# Side-chain swaps in a minibinder against a DUF4440 domain-containing protein

The target was a DUF4440 domain-containing protein from Pseudomonadota.

Target sequence: MNEPNPYFQEVVDAHVDIERWLSGRAEHGLLPALLERFSPHFSMVAARGAALDRAGLDALFRQGRGQRSGLRIEIDELKQIGAWRDGAVIGYRETQTDGEGRSNTRRSTVVFERDAASRIVWRHLHETLLGA

Starting binder sequence: NQDEDREIIRKLLEIMFKLVMAQDFLYIRAQHTKDPKVKKKLRRLAEKFLDMYNEVNRIKQEYKKRQ

Backbone model:
Amino acid sequence: MNEPNPYFQEVVDAHVDIERWLSGRAEHGLLPALLERFSPHFSMVAARGAALDRAGLDALFRQGRGQRSGLRIEIDELKQIGAWRDGAVIGYRETQTDGEGRSNTRRSTVVFERDAASRIVWRHLHETLLGA
Amino acid sequence: NQDEDREIIRKLLEIMFKLVMAQDFLYIRAQHTKDPKVKKKLRRLAEKFLDMYNEVNRIKQEYKKRQ
Repeated sequence: MNEPNPYFQEVVDAHVDIERWLSGRAEHGLLPALLERFSPHFSMVAARGAALDRAGLDALFRQGRGQRSGLRIEIDELKQIGAWRDGAVIGYRETQTDGEGRSNTRRSTVVFERDAASRIVWRHLHETLLGA
Repeated sequence: NQDEDREIIRKLLEIMFKLVMAQDFLYIRAQHTKDPKVKKKLRRLAEKFLDMYNEVNRIKQEYKKRQ
């Protein structure tokens, strides 16, 4: 009866991988699996307004390996905004802390879909920076 | 040709990555800056990097449409 929400779990699991990748604690072999979490049609608006498509995300991860040493990512305030047979919209809060102890917080809305293999994939992400 | 365009797109994406990293650094620095004059200057500079990012992105999209 206490089966976890798979979309909530995906938000958490993806950020564990992202944290490890950007902080330099992951092997090169993580990259293909990390990228496969995202739809070929993925798009996002980053916390400070930059828009990225899937190619932009790919470049971000390829160039970003180990560029955020000491990065910690904490996810909370998970909320299902909506769901349907092959997708969901999830809200959450993300706090990033750098190696110097400086933090920033964003509130995010993600649109999830299911691919042909019924895997949960990130379709669109919109981030809003909190606490200017 | 398509191979040349693909390489140009790749290079434009690398430029966009550097621009967004610079914007992010400057904005976070402004957030932790007490002097209002310096804070304002850092925010303005961060917005210039976002403007450049947007322009590079528009050019990249033109090359992508040729794919």

All structures and binding effects were computed rather than measured, and may be mistaken.

## His32Tyr

His32, in the binder's first helix, only grazed target Arg102 and Ser103. Our model suggested that His32Tyr had little effect on recognition of the target, and the starting design was retained. The tyrosine rested against Arg102 and hydrogen-bonded to the Ser103 backbone, but these closer contacts brought no evident benefit.

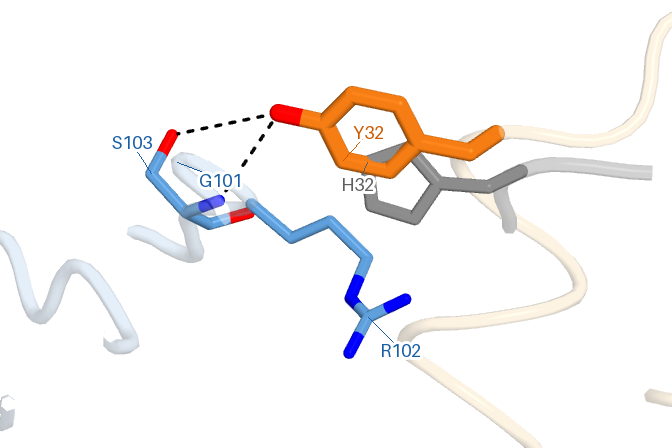
His32Tyr beside target Gly101, Arg102 and Ser103, with the old side chain gray, the new one orange and target residues blue. Each close-up shows one of several predicted models, with close polar atoms joined by dashes; a bond that most other predictions lack is treated as absent in the text.

## Phe17Thr

Phe17, also in the first helix, lay against target Leu60, Gln63 and Gly64. Predicted binding under Phe17Thr was greatly improved, and this variant became the best design so far. Threonine contacted target Ala59, Leu60 and Gln63, while binder Met21 reached Leu60 and binder Ile28 reached target Asn104. Binder Asp24 switched its salt bridge from target Arg48 to Arg106, and binder Lys60 and Lys64 lost theirs to target Asp53. The smaller side chain probably let the binder settle against the target helix in a way the bulky ring had prevented.

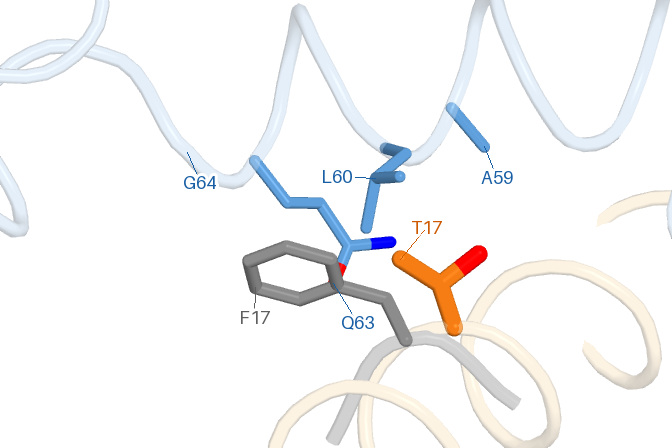
Phe17Thr with target Ala59, Leu60, Gln63 and Gly64.

## Lys39Arg

Lys39, in the binder's second helix, made marginal contact with target Ala132. Variant Lys39Arg behaved in the model much like the best design so far and was not kept. Arginine found no lasting partner, suggesting that this position contributed little.

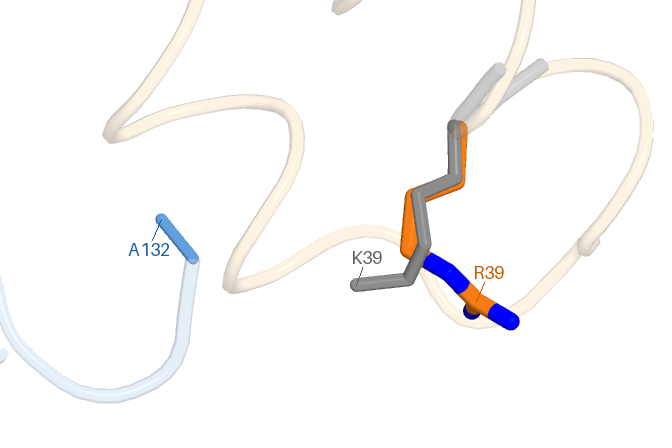
Lys39Arg near target Ala132.

## Val20Asp + Asp24Thr

In the binder's first helix, Val20 touched target Ala50 and Asp24 paired with target Arg106. Our model suggested that Val20Asp + Asp24Thr severely hindered recognition, and the pair was dropped. The binder could no longer be placed reliably. Burying a carboxylate against a nonpolar surface, removing the salt bridge, or both could have been responsible.

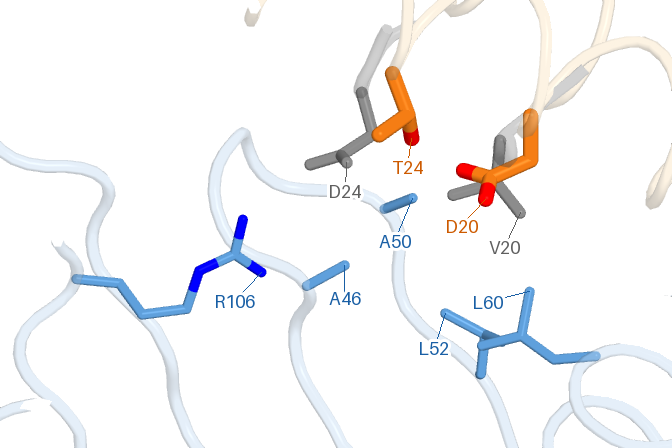
Val20Asp + Asp24Thr superimposed on the earlier design's position, with target Ala46, Ala50, Leu52, Leu60 and Arg106.

## Tyr27Leu + Arg29Lys

On the same helix, Tyr27 leaned on target Arg48, and Arg29 sat near the similarly charged target Arg102. Computed binding under Tyr27Leu + Arg29Lys was strongly impaired, so neither swap was kept. Leucine still touched Arg48, and lysine still faced Arg102. Binder Gln23 lost its hydrogen bond to the Arg48 backbone, while binder Leu50 gained contact with target Gly49. Losing the aromatic ring seemed the likelier cause, although the swaps were not separated.

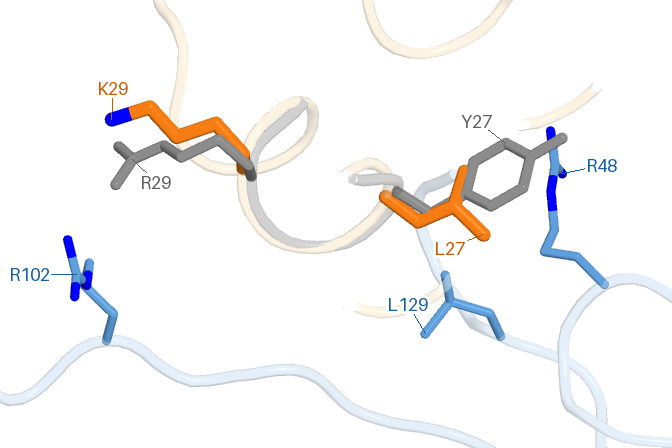
Tyr27Leu + Arg29Lys with target Arg48, Arg102 and Leu129.

## Asp24Ser + Leu50Val

Binder Asp24 bridged to target Arg106, and Leu50, in the second helix, covered target Ala50. Variant Asp24Ser + Leu50Val was predicted to be a severely compromised binder and was set aside. No dependable bound arrangement emerged. Serine lacked the charge and valine the reach of the residues they replaced, and either loss may have mattered.

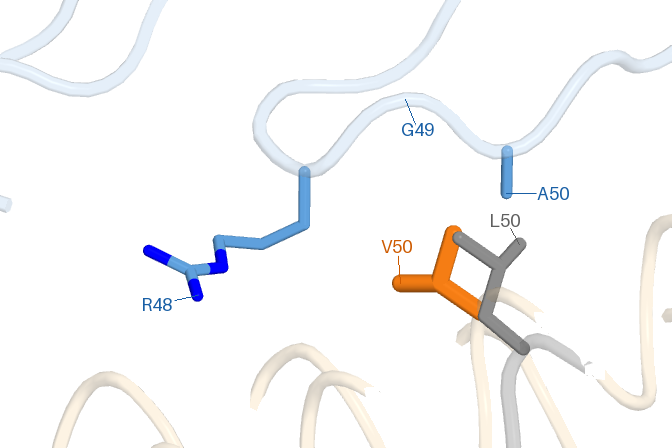
Leu50Val with target Arg48, Gly49 and Ala50.

## Asp24Glu

This swap lengthened binder Asp24, the partner of target Arg106, by one methylene group. Our model suggested that Asp24Glu enhanced recognition, and it was carried forward. Glutamate kept the salt bridge and added a hydrogen bond to the backbone of target Ala47. Its longer reach apparently outweighed any repulsion from target Glu127, now close by.

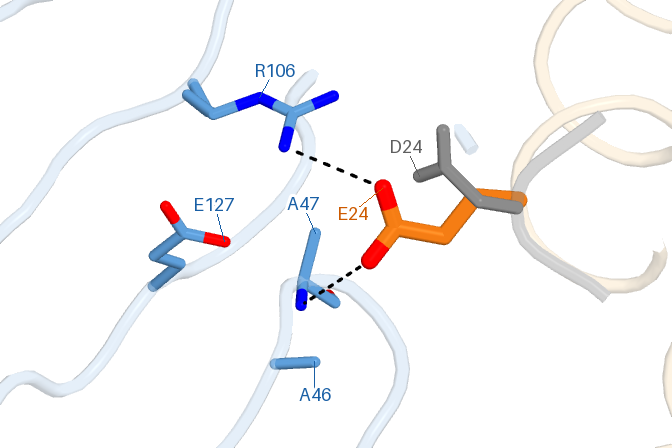
Asp24Glu with target Ala46, Ala47, Arg106 and Glu127.

## Leu13Met

Leu13, in the binder's first helix, sat against Ala55 and Ala59 of the target helix. Modelled binding under Leu13Met was impaired, so leucine stayed. Methionine retained Ala55 but traded Ala59 for target Gly56. Branched leucine may have fitted the two alanines better than a flexible, unbranched chain.

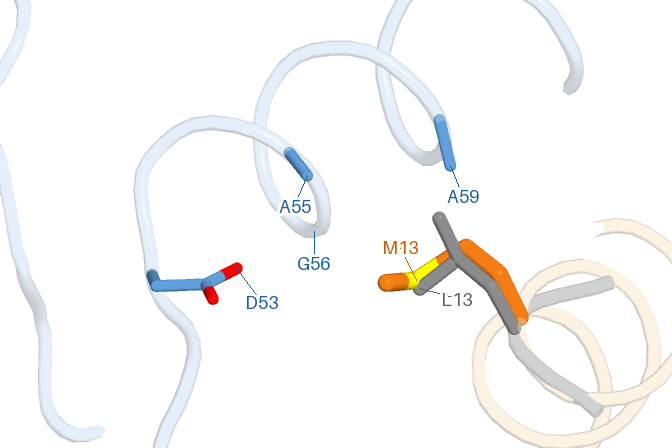
Leu13Met with target Asp53, Ala55, Gly56 and Ala59.

## Met21Ile + Tyr53Arg

Binder Met21, in the first helix, contacted target Leu60. Tyr53, in the second, lay over target Ala50 and Ala51 and hydrogen-bonded to the Ala51 backbone. Variant Met21Ile + Tyr53Arg behaved as a far poorer binder in the predictions and was discarded. Its placement was too uncertain to assign contacts. Isoleucine may have fitted Leu60 poorly, or charged arginine may have been unsuited to the alanines.

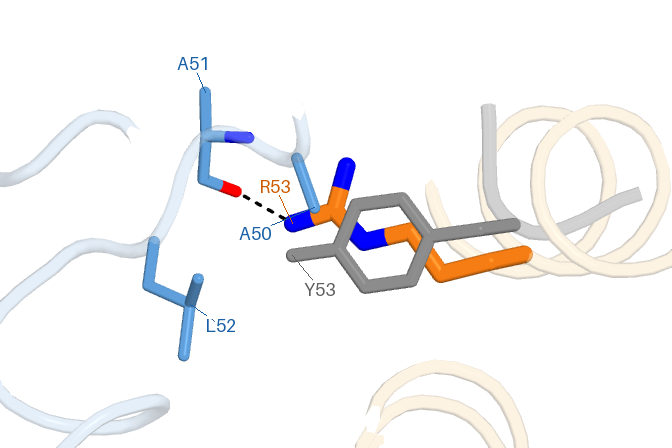
Tyr53Arg with target Ala50, Ala51 and Leu52.

## His32Leu + Tyr53Val

Binder His32 by now touched target Arg102 and hydrogen-bonded to the Ser103 backbone, while binder Tyr53 engaged target Ala50 and Ala51. Our model suggested that His32Leu + Tyr53Val greatly hindered recognition, and the pair was not adopted. Both backbone hydrogen bonds disappeared; leucine still met Arg102, but valine only brushed Ala50. Binder Thr17 reached target Gly56 and exchanged packing for a hydrogen bond at target Gln63, which binder Lys18 now touched. Loss of the broad tyrosine contact was a plausible, unisolated cause.

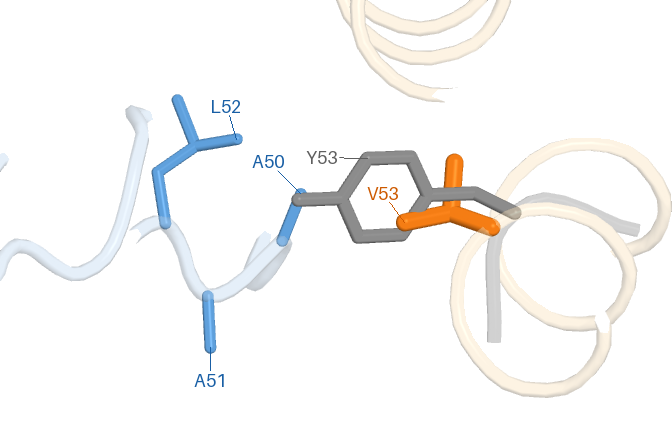
Tyr53Val with target Ala50, Ala51 and Leu52.

## Gln23Glu + Glu47Asp

Gln23, in the binder's first helix, hydrogen-bonded to the backbone of Arg48 in a target loop; Glu47, in the second helix, had no consistent partner. Predicted binding under Gln23Glu + Glu47Asp was improved, and both swaps joined the best design so far. Each new carboxylate formed a salt bridge with Arg48. Binder Tyr27 gained target Leu129 and binder Leu50 gained Arg48, while binder Val20 left target Ala50. Holding the arginine from both helices probably helped, though neither swap could be credited alone.

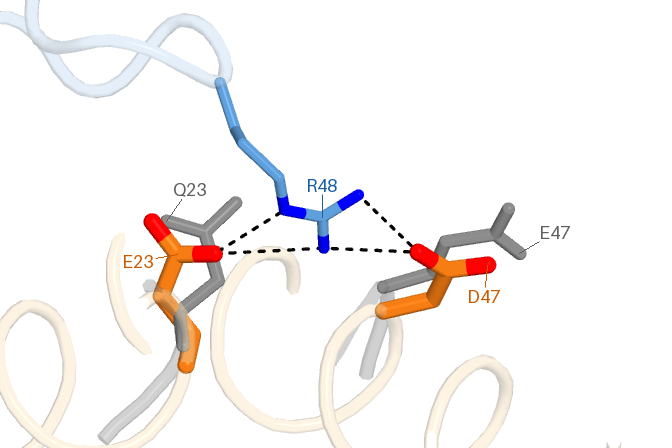
Gln23Glu + Glu47Asp with target Arg48.

## Glu23Arg

This swap reversed the charge of binder Glu23, which paired with target Arg48. Variant Glu23Arg was modelled as a heavily compromised binder, and glutamate was retained. The new arginine touched Arg48 and hydrogen-bonded to its backbone, but brought two positive charges together. Among other shifts, binder Asp47 lost its salt bridge and binder Tyr27 lost target Leu129. Repulsion in place of two ion pairs likely explained the decline.

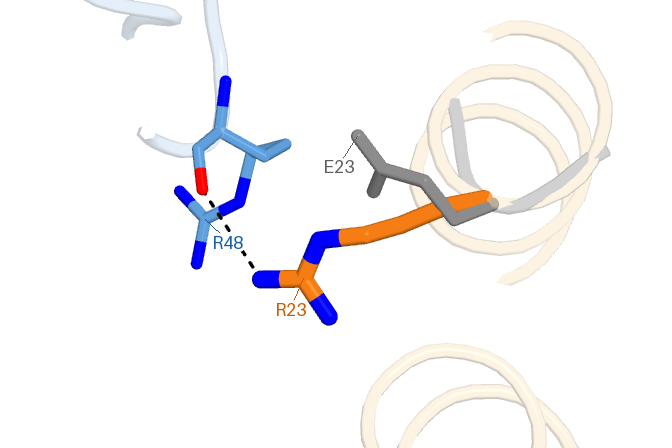
Glu23Arg beside target Arg48.

## Tyr27Arg

Binder Tyr27 rested on target Arg48 and Leu129. Our model suggested that Tyr27Arg hindered recognition, so tyrosine stayed. Arginine kept contact with Arg48 but not Leu129, and the salt bridges from binder Glu23 and Asp47 both broke. The added positive charge probably disrupted this site by more than a new hydrogen bond, from binder Gln31 to the target Gly131 backbone, could offset.

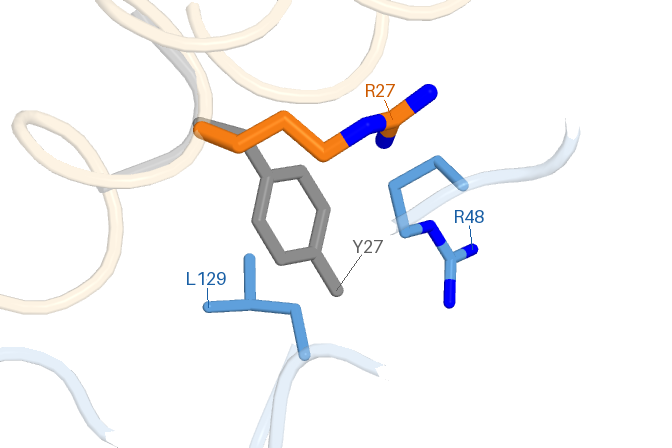
Tyr27Arg with target Arg48 and Leu129.

## Glu14Thr + Phe25Glu

In the binder's first helix, Glu14 skimmed target Gln63, and Phe25 made no persistent target contact. Computed binding under Glu14Thr + Phe25Glu was essentially preserved, and the best design so far stood. Both new residues remained similarly peripheral, which may explain the tolerance. Binder Lys18 lost a hydrogen bond to Gln63 without apparent cost.

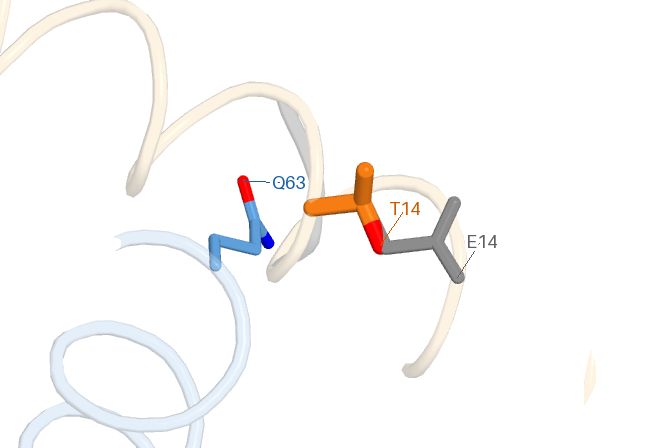
Glu14Thr near target Gln63.

## His32Trp

Binder His32 lay along target strand residues Arg102 and Ser103, hydrogen-bonding to the latter's backbone. Variant His32Trp was predicted to be roughly equivalent to the best design so far and was not taken forward. Tryptophan reproduced the same contacts, so its larger ring seemed to add nothing useful.

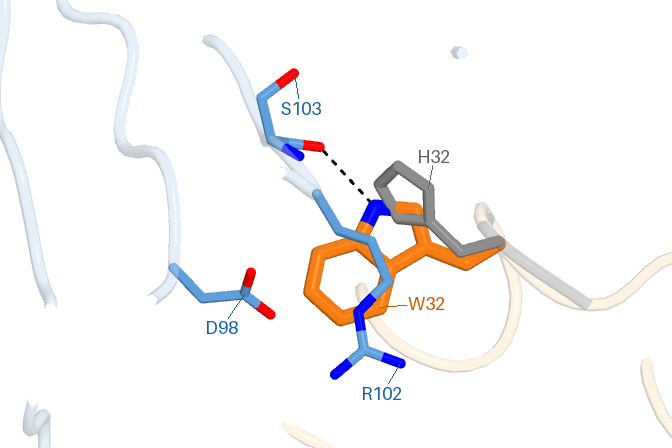
His32Trp with target Asp98, Arg102 and Ser103.

## Glu14Ala

This swap truncated binder Glu14, which scarcely reached target Gln63. Our model suggested that Glu14Ala left recognition largely unaffected, and it was not kept. Alanine also grazed Gln63, and the hydrogen bond from binder Lys18 was again lost, implying that neither it nor the glutamate's charge was essential.

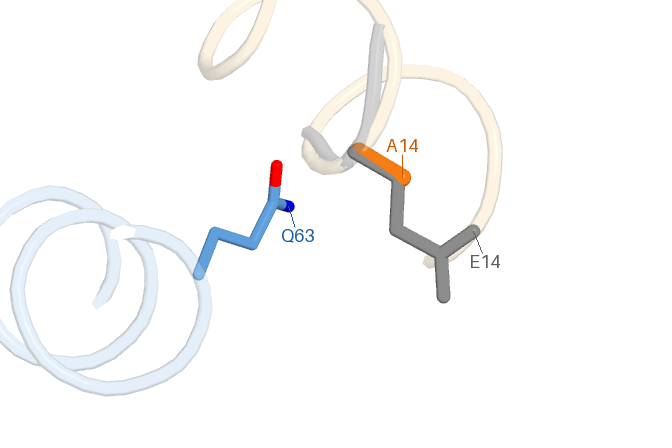
Glu14Ala near target Gln63.

## Glu14His

Binder Glu14, at the fringe of target Gln63, was replaced with histidine. Expected binding under Glu14His was approximately preserved, and glutamate remained. Histidine hydrogen-bonded to Gln63, perhaps gaining little because such a bond at the edge of an interface competes with water.

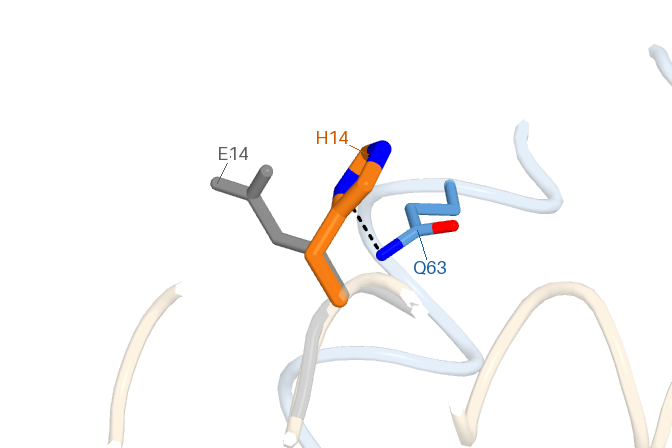
Glu14His near target Gln63.

## Phe17Thr + Gln23Glu + Asp24Glu + Glu47Asp

The best design overall carried these four swaps. It was predicted to bind far better than the starting design, and its interface was modelled with confidence.

Final binder sequence: NQDEDREIIRKLLEIMTKLVMAEEFLYIRAQHTKDPKVKKKLRRLADKFLDMYNEVNRIKQEYKKRQ

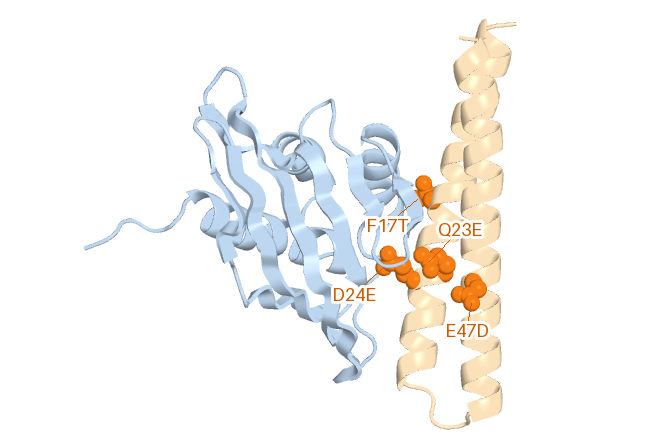
The final complex, with the target pale blue, the binder pale orange and the side chains that differ from the start as orange spheres.

Against the target helix bearing Ala55, Ala59 and Leu60, the predictions favored threonine over bulky phenylalanine at binder position 17 and leucine over methionine at 13. Opposite the target's arginines they favored acids: glutamate at 24 for Arg106, and Glu23 together with Asp47 for Arg48. Arginine at binder position 23 or 27, next to Arg48, was disfavored.

The predictions also favored keeping binder Tyr27 over target Arg48 and Leu129. Support for Tyr53 and for the nonpolar Val20, Met21 and Leu50 was less direct, because these binder residues were changed only in double swaps. Binder positions 14, 25 and 39 tolerated the swaps tried, and position 32 accepted other aromatic rings, all without predicted gain.